Shaping a minibinder for a TfoX N-terminal domain

A surface that mixes greasy and charged side chains poses a double problem: a binder must shield the nonpolar groups from water while leaving each charge either solvated or paired. The site on this target, a TfoX N-terminal domain-containing protein from the Terrabacteria group, is such a surface. Its strands and loops display methionines and aromatic rings among arginines, lysines and glutamates.

Target sequence: MTPEQGALVDRLRALLADEPAVREVAMFGGRSFMVSEKIAVSALKSGSLLVRIDADRHDELVGRPGARQAEMGAGRTMGPGWIDVAATAIGDDAGLSAWVDAALEHNRAVTGTRG

Starting binder, 88 residues: DEDDEDNEEQDAEDAEEVERRFPGLSRRQKEFALLNRAELRRFRRRLRRRGRYTPAPVELRRLALADLWESMFGPVPPALIRKMFRIQ

Modelled complex:
């Protein structure tokens, strides 16, 4: 795990500490955080954040600073709802927290998690 | 190297299997199926080198890859996903 990826993993663990059903899965060189058995966010090897959000908000969110369409290799789009956020756009905790909150909002909507 | 040769042989076998057993998948679906199978194989090799193979970490990865697939391509029957991602 690169130092940049490791630092992001630590920040994600802190932000997800109150989530009751979090599991970490290493795959494709990244560290994915599953919440209620569905991927929410991943810390990528580059230090960027892979974020799963509501597909209906994709066009809005992908236009934000540092965001781009997530891919698995060149030319292999992951489709709407998957966004890659550059490390420079999540350097501060407010920026990272906003993306994690968007991922958790989607996760709760699709898993049926109740208060 | 020998590791590269082993991967190429297994990749060729996977591609032949996917074409034979799942001819109705789109090209994009076939590409992701092959990427996922290769990832599971690499992970299983790492566990075997450590001498600590257990099925739970492999099954967790299979679950994550199935979730990824369903996000990209829509829901499929669980038995079909198991069939596509079985690498034991």

All structures and outcomes here are computed predictions, and none has been tested in the laboratory.

The binder initially meets the target with two helices. From helix 3, L60, R61, A64 and L65 cover a patch formed by the target's V25, M27, F28 and M34, while D67 pairs with target K38 and R52. Helix 2 reaches the target loops around F28 and R76. Each trial mutates the best design so far, called the parent sequence.

Trial 1. When N36R, E39H and L60E are introduced, the predicted complex is about as tight as before. R36 finds no lasting partner. H39 still lies against target M27 and F28 but loses the glutamate's hydrogen bond to the F28 backbone, and E60 keeps target R23 while letting go of V25. These contacts seem dispensable, unless the changes offset one another. The parent sequence stays.

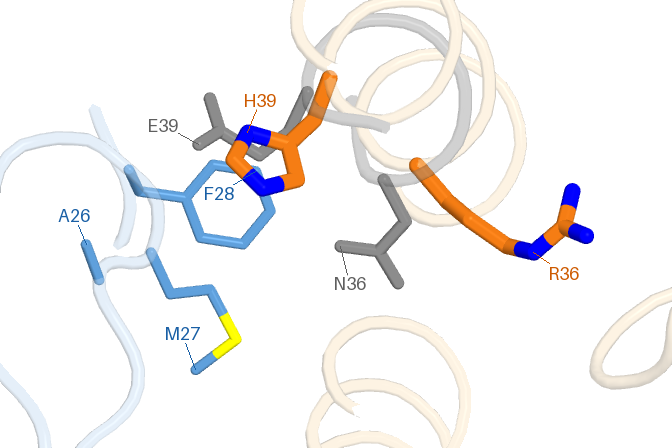
E39H and N36R near target A26, M27 and F28, with old side chains in gray, new ones in orange and target residues in blue. Here and below, any dashes link polar atoms that lie close in one sampled model; only those that persist from model to model count as bonds in the text.

Trial 2. The expected effect of A64I with D67I on affinity is strongly detrimental. The variant cannot be placed reliably, so only the old contacts offer clues. Isoleucine cannot reproduce D67's salt bridges to target K38 and R52 or its hydrogen bond to the I39 backbone. It may also be too bulky where A64 meets target M27 and M34.

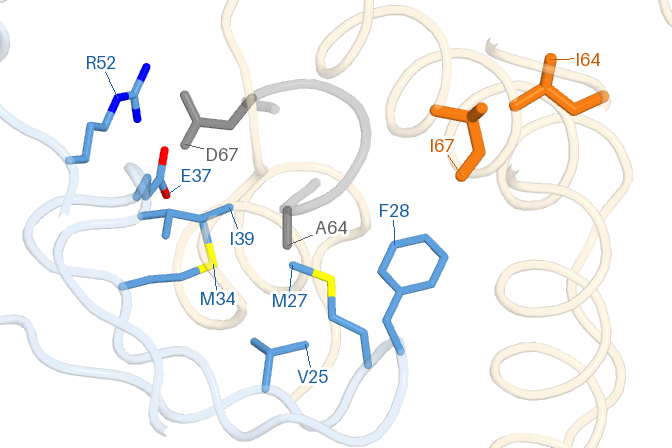
D67I and A64I laid onto the parent's pose, with target M27, M34, I39 and R52.

Trial 3. The binder with R28H, F32Y and L65W is predicted to fall far short of the parent sequence. In the parent, R28 hydrogen bonds to the target's T77 backbone, F32 rests on target M72, and L65 fits against target M27 and F28. Tryptophan could overfill the leucine's space, but with three mutations and no dependable pose, the cause remains open.

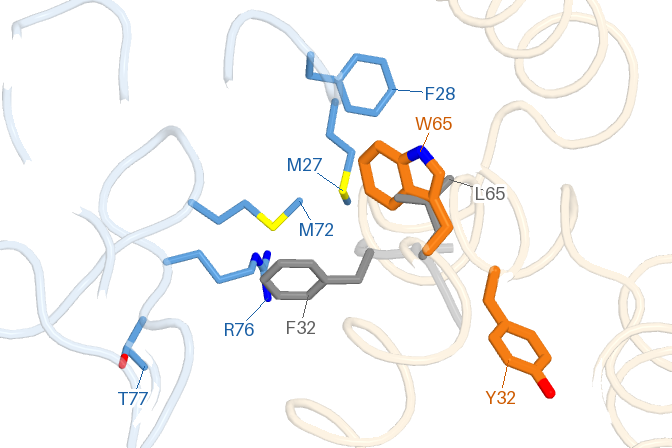
L65W and F32Y with target M27, F28, M72 and R76.

Trial 4. The binder bearing E31W, R61A and A64W is expected to hold the target far less well than the parent sequence. Its placement is uncertain. The mutations remove the side chains that form a salt bridge with target R76 and a hydrogen bond with the A26 backbone. They also put a large ring where a methyl group meets target M27 and M34, which plausibly causes crowding.

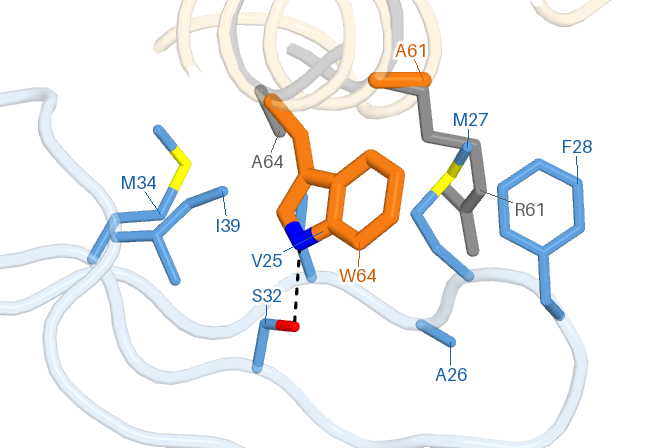
A64W and R61A with target V25, A26, M27 and M34.

Trial 5. When R61V, L63M and S71W are introduced, the modelled complex is weaker. V61 keeps target V25 but loses the bond to A26, and M63 reaches target E37. W71 trades the serine's hydrogen bond to target W82 for one to the P80 backbone, and spreads across R52, A55, G81, W82 and H106. A broader footprint does not guarantee a better design, and the starting binder remains the parent sequence.

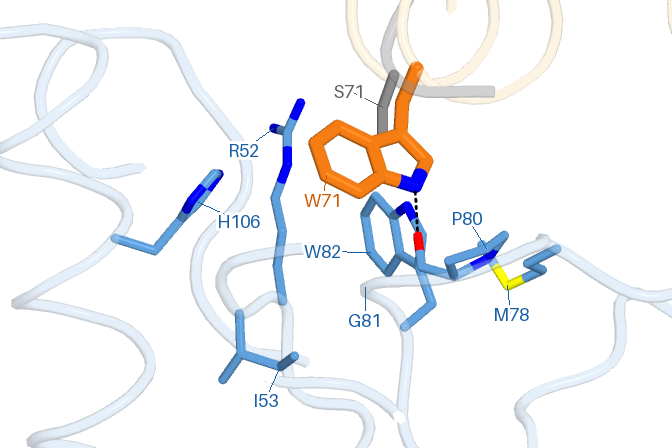
S71W among target R52, P80, G81, W82 and H106.

Trial 6. The predicted effect of R61H on affinity is strongly beneficial. Like arginine, histidine rests on target V25, but it lacks the hydrogen bond to the A26 backbone, so the contacts do not explain the gain. One possibility is that a compact, mostly neutral ring costs less to immobilize and strip of water than a long, charged chain. R61H enters the parent sequence.

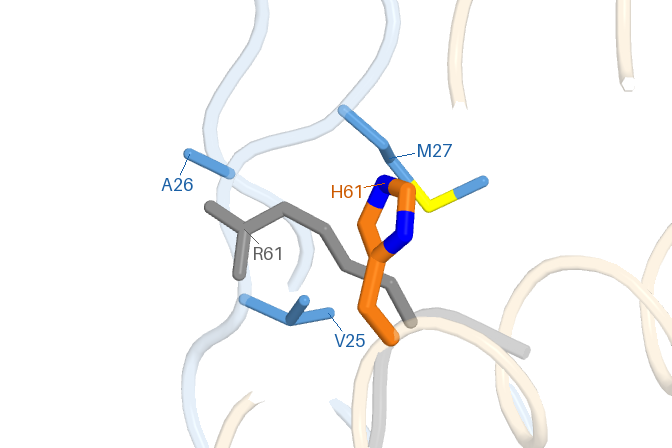
R61H beside target V25, A26 and M27.

Trial 7. The binder with N36F roughly matches the parent sequence in computed affinity. The asparagine on helix 2 only grazes target F28, whereas phenylalanine lies against both F28 and M72 of the target. The ring suits these nonpolar neighbors, yet brings no clear advantage here and is not kept.

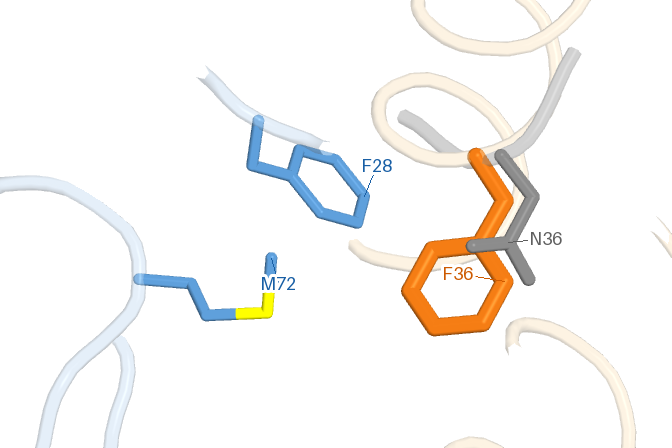
N36F with target F28 and M72.

Trial 8. The binder bearing R28V and R46Y is predicted to stick about as well as the parent sequence. Position 28 loses its hydrogen bond to target T77, position 46 loses a faint contact with target A26, and binder L68 gains target M27. Neither arginine appears essential, though the new packing may compensate. The parent sequence is unchanged.

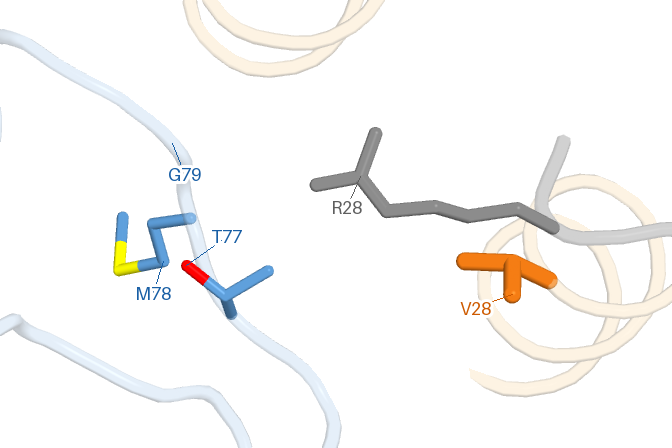
R28V near target T77, M78 and G79.

Trial 9. When R28Q, F32P and L60F are introduced, the predicted complex is far weaker. No trustworthy pose emerges. Proline lacks the backbone NH that a helix uses, so it may distort helix 2 as well as remove the ring lying on target M72 and R76. Phenylalanine might also fit poorly where L60 meets target R23 and V25.

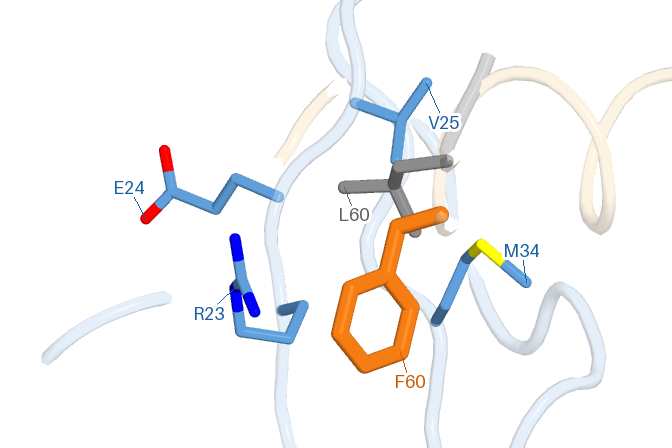
L60F with target R23, E24, V25 and M34.

Trial 10. The expected effect of E31D with A64D on affinity is beneficial. The shorter D31 gives up the salt bridge and only brushes target R76. D64 keeps target M34 and forms a salt bridge with R23, though it sits near the like charge of E37. Binder L60 and H61 both leave target V25, and H61 gains M27. The new ion pair may help, but neither mutation is tested alone. Both are carried forward.

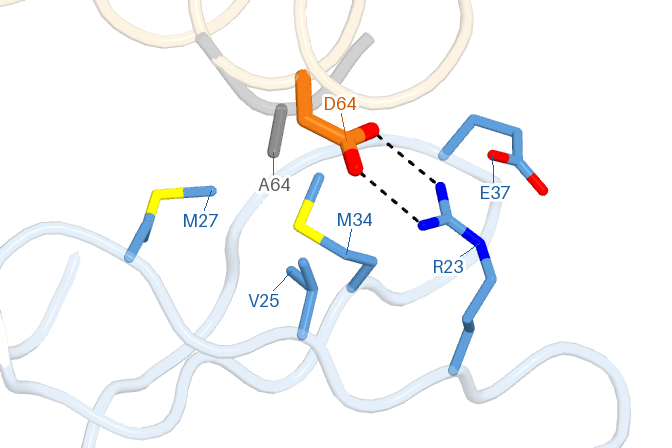
A64D among target R23, M27, M34 and E37.

Trial 11. The binder with E39W, R42V and D67K is predicted to underperform the parent sequence by a wide margin. It has no reliable docked position. Lysine would bring a positive charge toward target K38 and R52, making repulsion a likely contributor. The variant also replaces E39, which bonds to the target's F28 backbone, and R42, which skims F28, so the charge reversal cannot take all the blame.

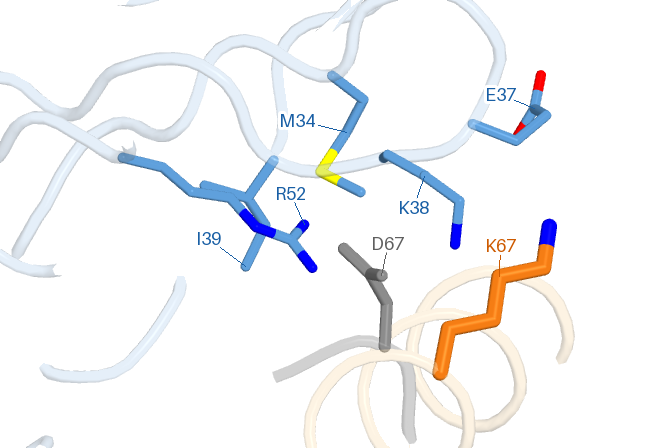
D67K laid onto the parent's pose, with target K38, I39 and R52.

Trial 12. The binder bearing F85R is expected to stick far worse than the parent sequence. F85, on helix 4, has no persistent contact with the target, and the variant's pose is unresolved, so the contacts give no explanation. The ring may support the binder's own fold in a way that a charged side chain cannot.

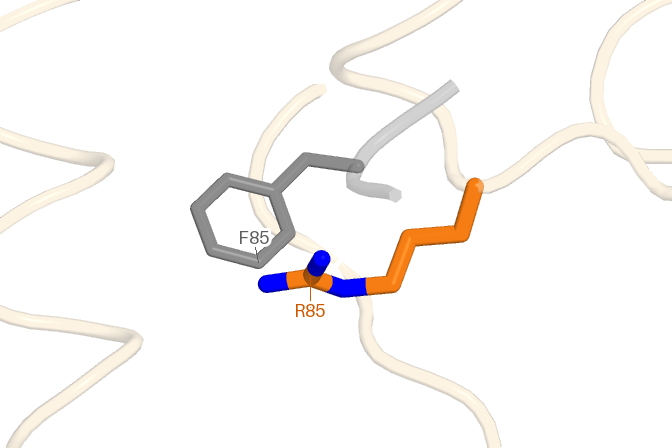
F85R, with no target residue close enough to draw.

Trial 13. When R37F is introduced, the modelled complex is far weaker. R37, on helix 2, does not steadily touch the target, yet the variant cannot be positioned with confidence. Again the contacts are uninformative, and an indirect effect on the binder's helices is only a guess.

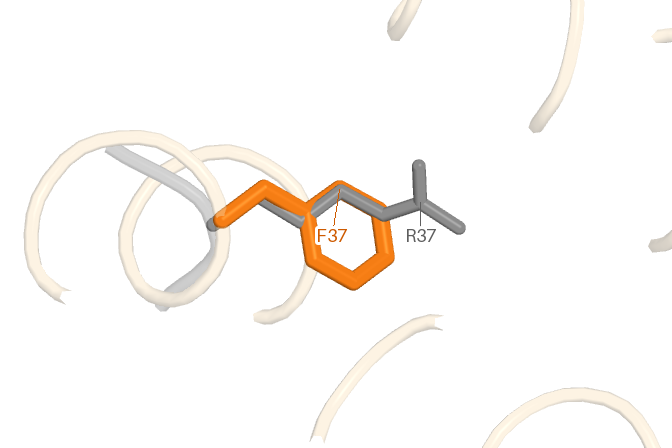
R37F laid onto the parent's pose, with no target residue close enough to draw.

Trial 14. The computed effect of L65F on affinity is strongly detrimental. Leucine nestles against target M27 and F28, while phenylalanine yields no convincing pose. Both are hydrophobic, so this single mutation points to size and shape. That reading also fits the loss in trial 3, which includes L65W.

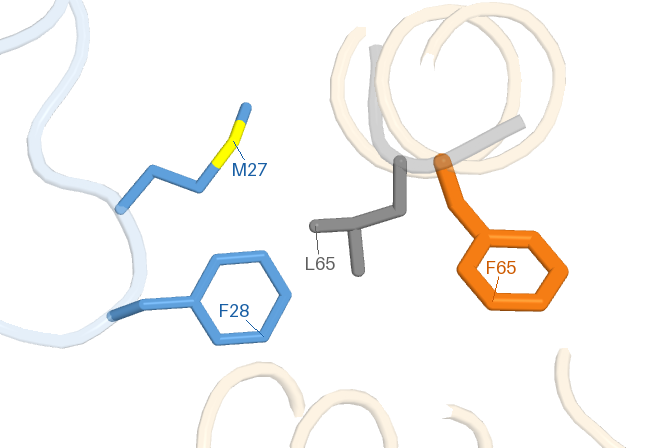
L65F beside target M27 and F28.

Trial 15. The binder with N36F, R37F and D64A is predicted to outbind the parent sequence. F36 settles on target F28, while F37 makes no lasting target contact. A64 keeps target M34 and sheds both the salt bridge to R23 and the like charge near E37. Binder L60 and H61 regain target V25, and L63 gains M34. In other backgrounds, N36F alone is neutral and R37F alone very harmful, so the effects appear to depend on one another. All three mutations join the parent sequence.

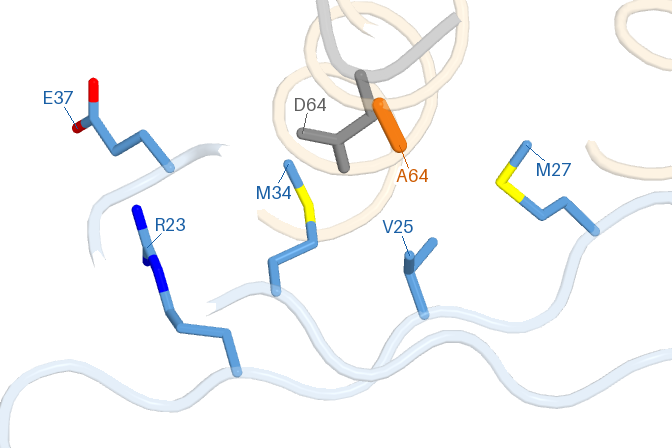
D64A with target R23, V25, M34 and E37.

Trial 16. The binder bearing D4Q, H61L and D67V is expected to hold the target far more weakly than the parent sequence. Its binding position is unclear. D4, in a loop, has only a glancing contact with target K45 to lose. Likelier causes are the replacement of the histidine on target V25 and the removal of the carboxylate that serves target K38, R52 and I39.

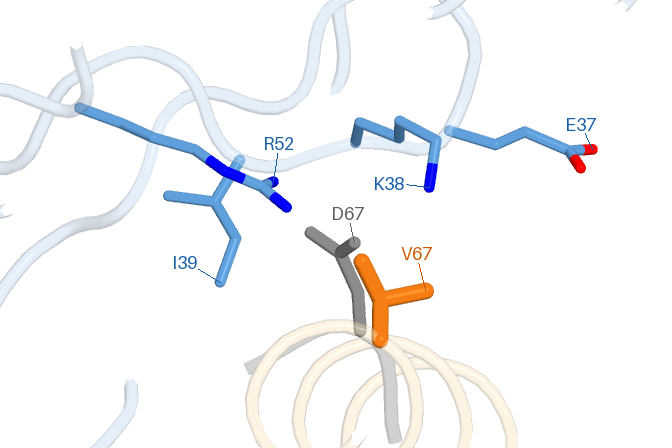
D67V laid onto the parent's pose, with target E37, K38, I39 and R52.

Trial 17. When R28S, F32H and L60E are introduced, the predicted complex is weaker. S28 loses the hydrogen bond to the target's T77 backbone, but H32 supplies one while staying on target M72 and R76. Binder E60 and H61 leave target V25, and L63 leaves target M34 and E37. New contacts from binder F36, A64 and L68 to target M72, V25 and F28, respectively, apparently do not compensate. Since L60E is tolerated in trial 1, it cannot be singled out. The parent sequence stays.

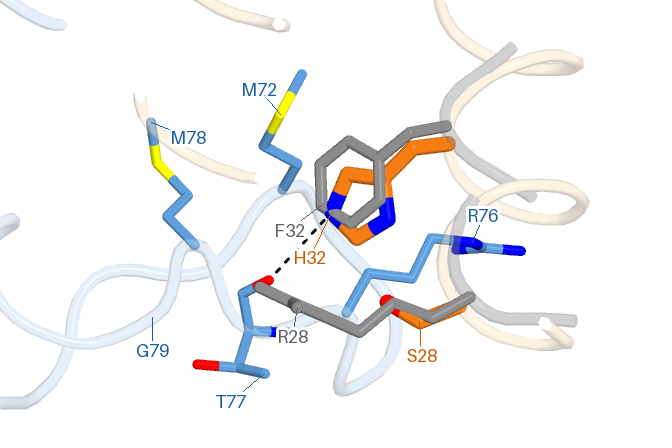
F32H and R28S with target M72, R76, T77 and M78.

The best design is the one from trial 15. It differs from the start by E31D, N36F, R37F and R61H, and is predicted to bind far better, with a confidently modelled interface.

Final sequence: DEDDEDNEEQDAEDAEEVERRFPGLSRRQKDFALLFFAELRRFRRRLRRRGRYTPAPVELHRLALADLWESMFGPVPPALIRKMFRIQ

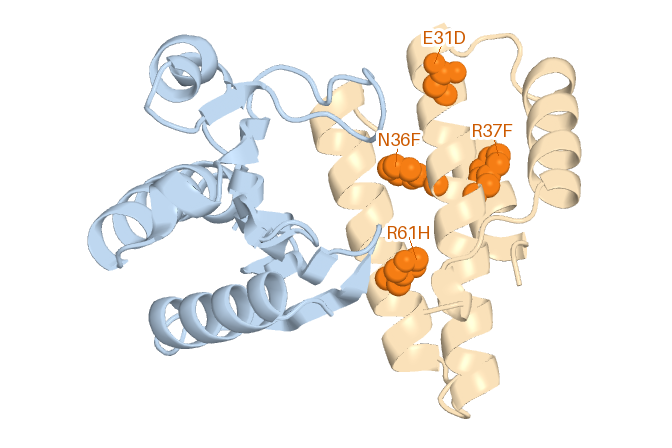
The whole final complex, with the target in pale blue, the binder in pale orange and side chains that differ from the start as orange spheres.

Against this target, the predictions favor a helix 3 that covers the nonpolar patch with modestly sized side chains. The clearest evidence is for histidine over arginine at binder position 61, on target V25, and leucine over phenylalanine at 65, on target M27 and F28. Position 64 accommodates alanine or aspartate, whereas variants with isoleucine or tryptophan there fare badly. Aspartate at 67 complements target K38 and R52, and every variant lacking it is predicted to be far weaker, although each carries other mutations too. Binder L68 and S71 on target W82, and binder M72 on target M78, complete this face.

Helix 2 covers the target loops through F32, L35, F36 and E39, and its polar contacts from positions 28, 31 and 39 appear more negotiable. The predictions favor keeping F85, and using F37 only in the company of F36 and A64. They argue against large rings at 64 or 65, loss of the negative charge at 67 and, probably, proline within helix 2.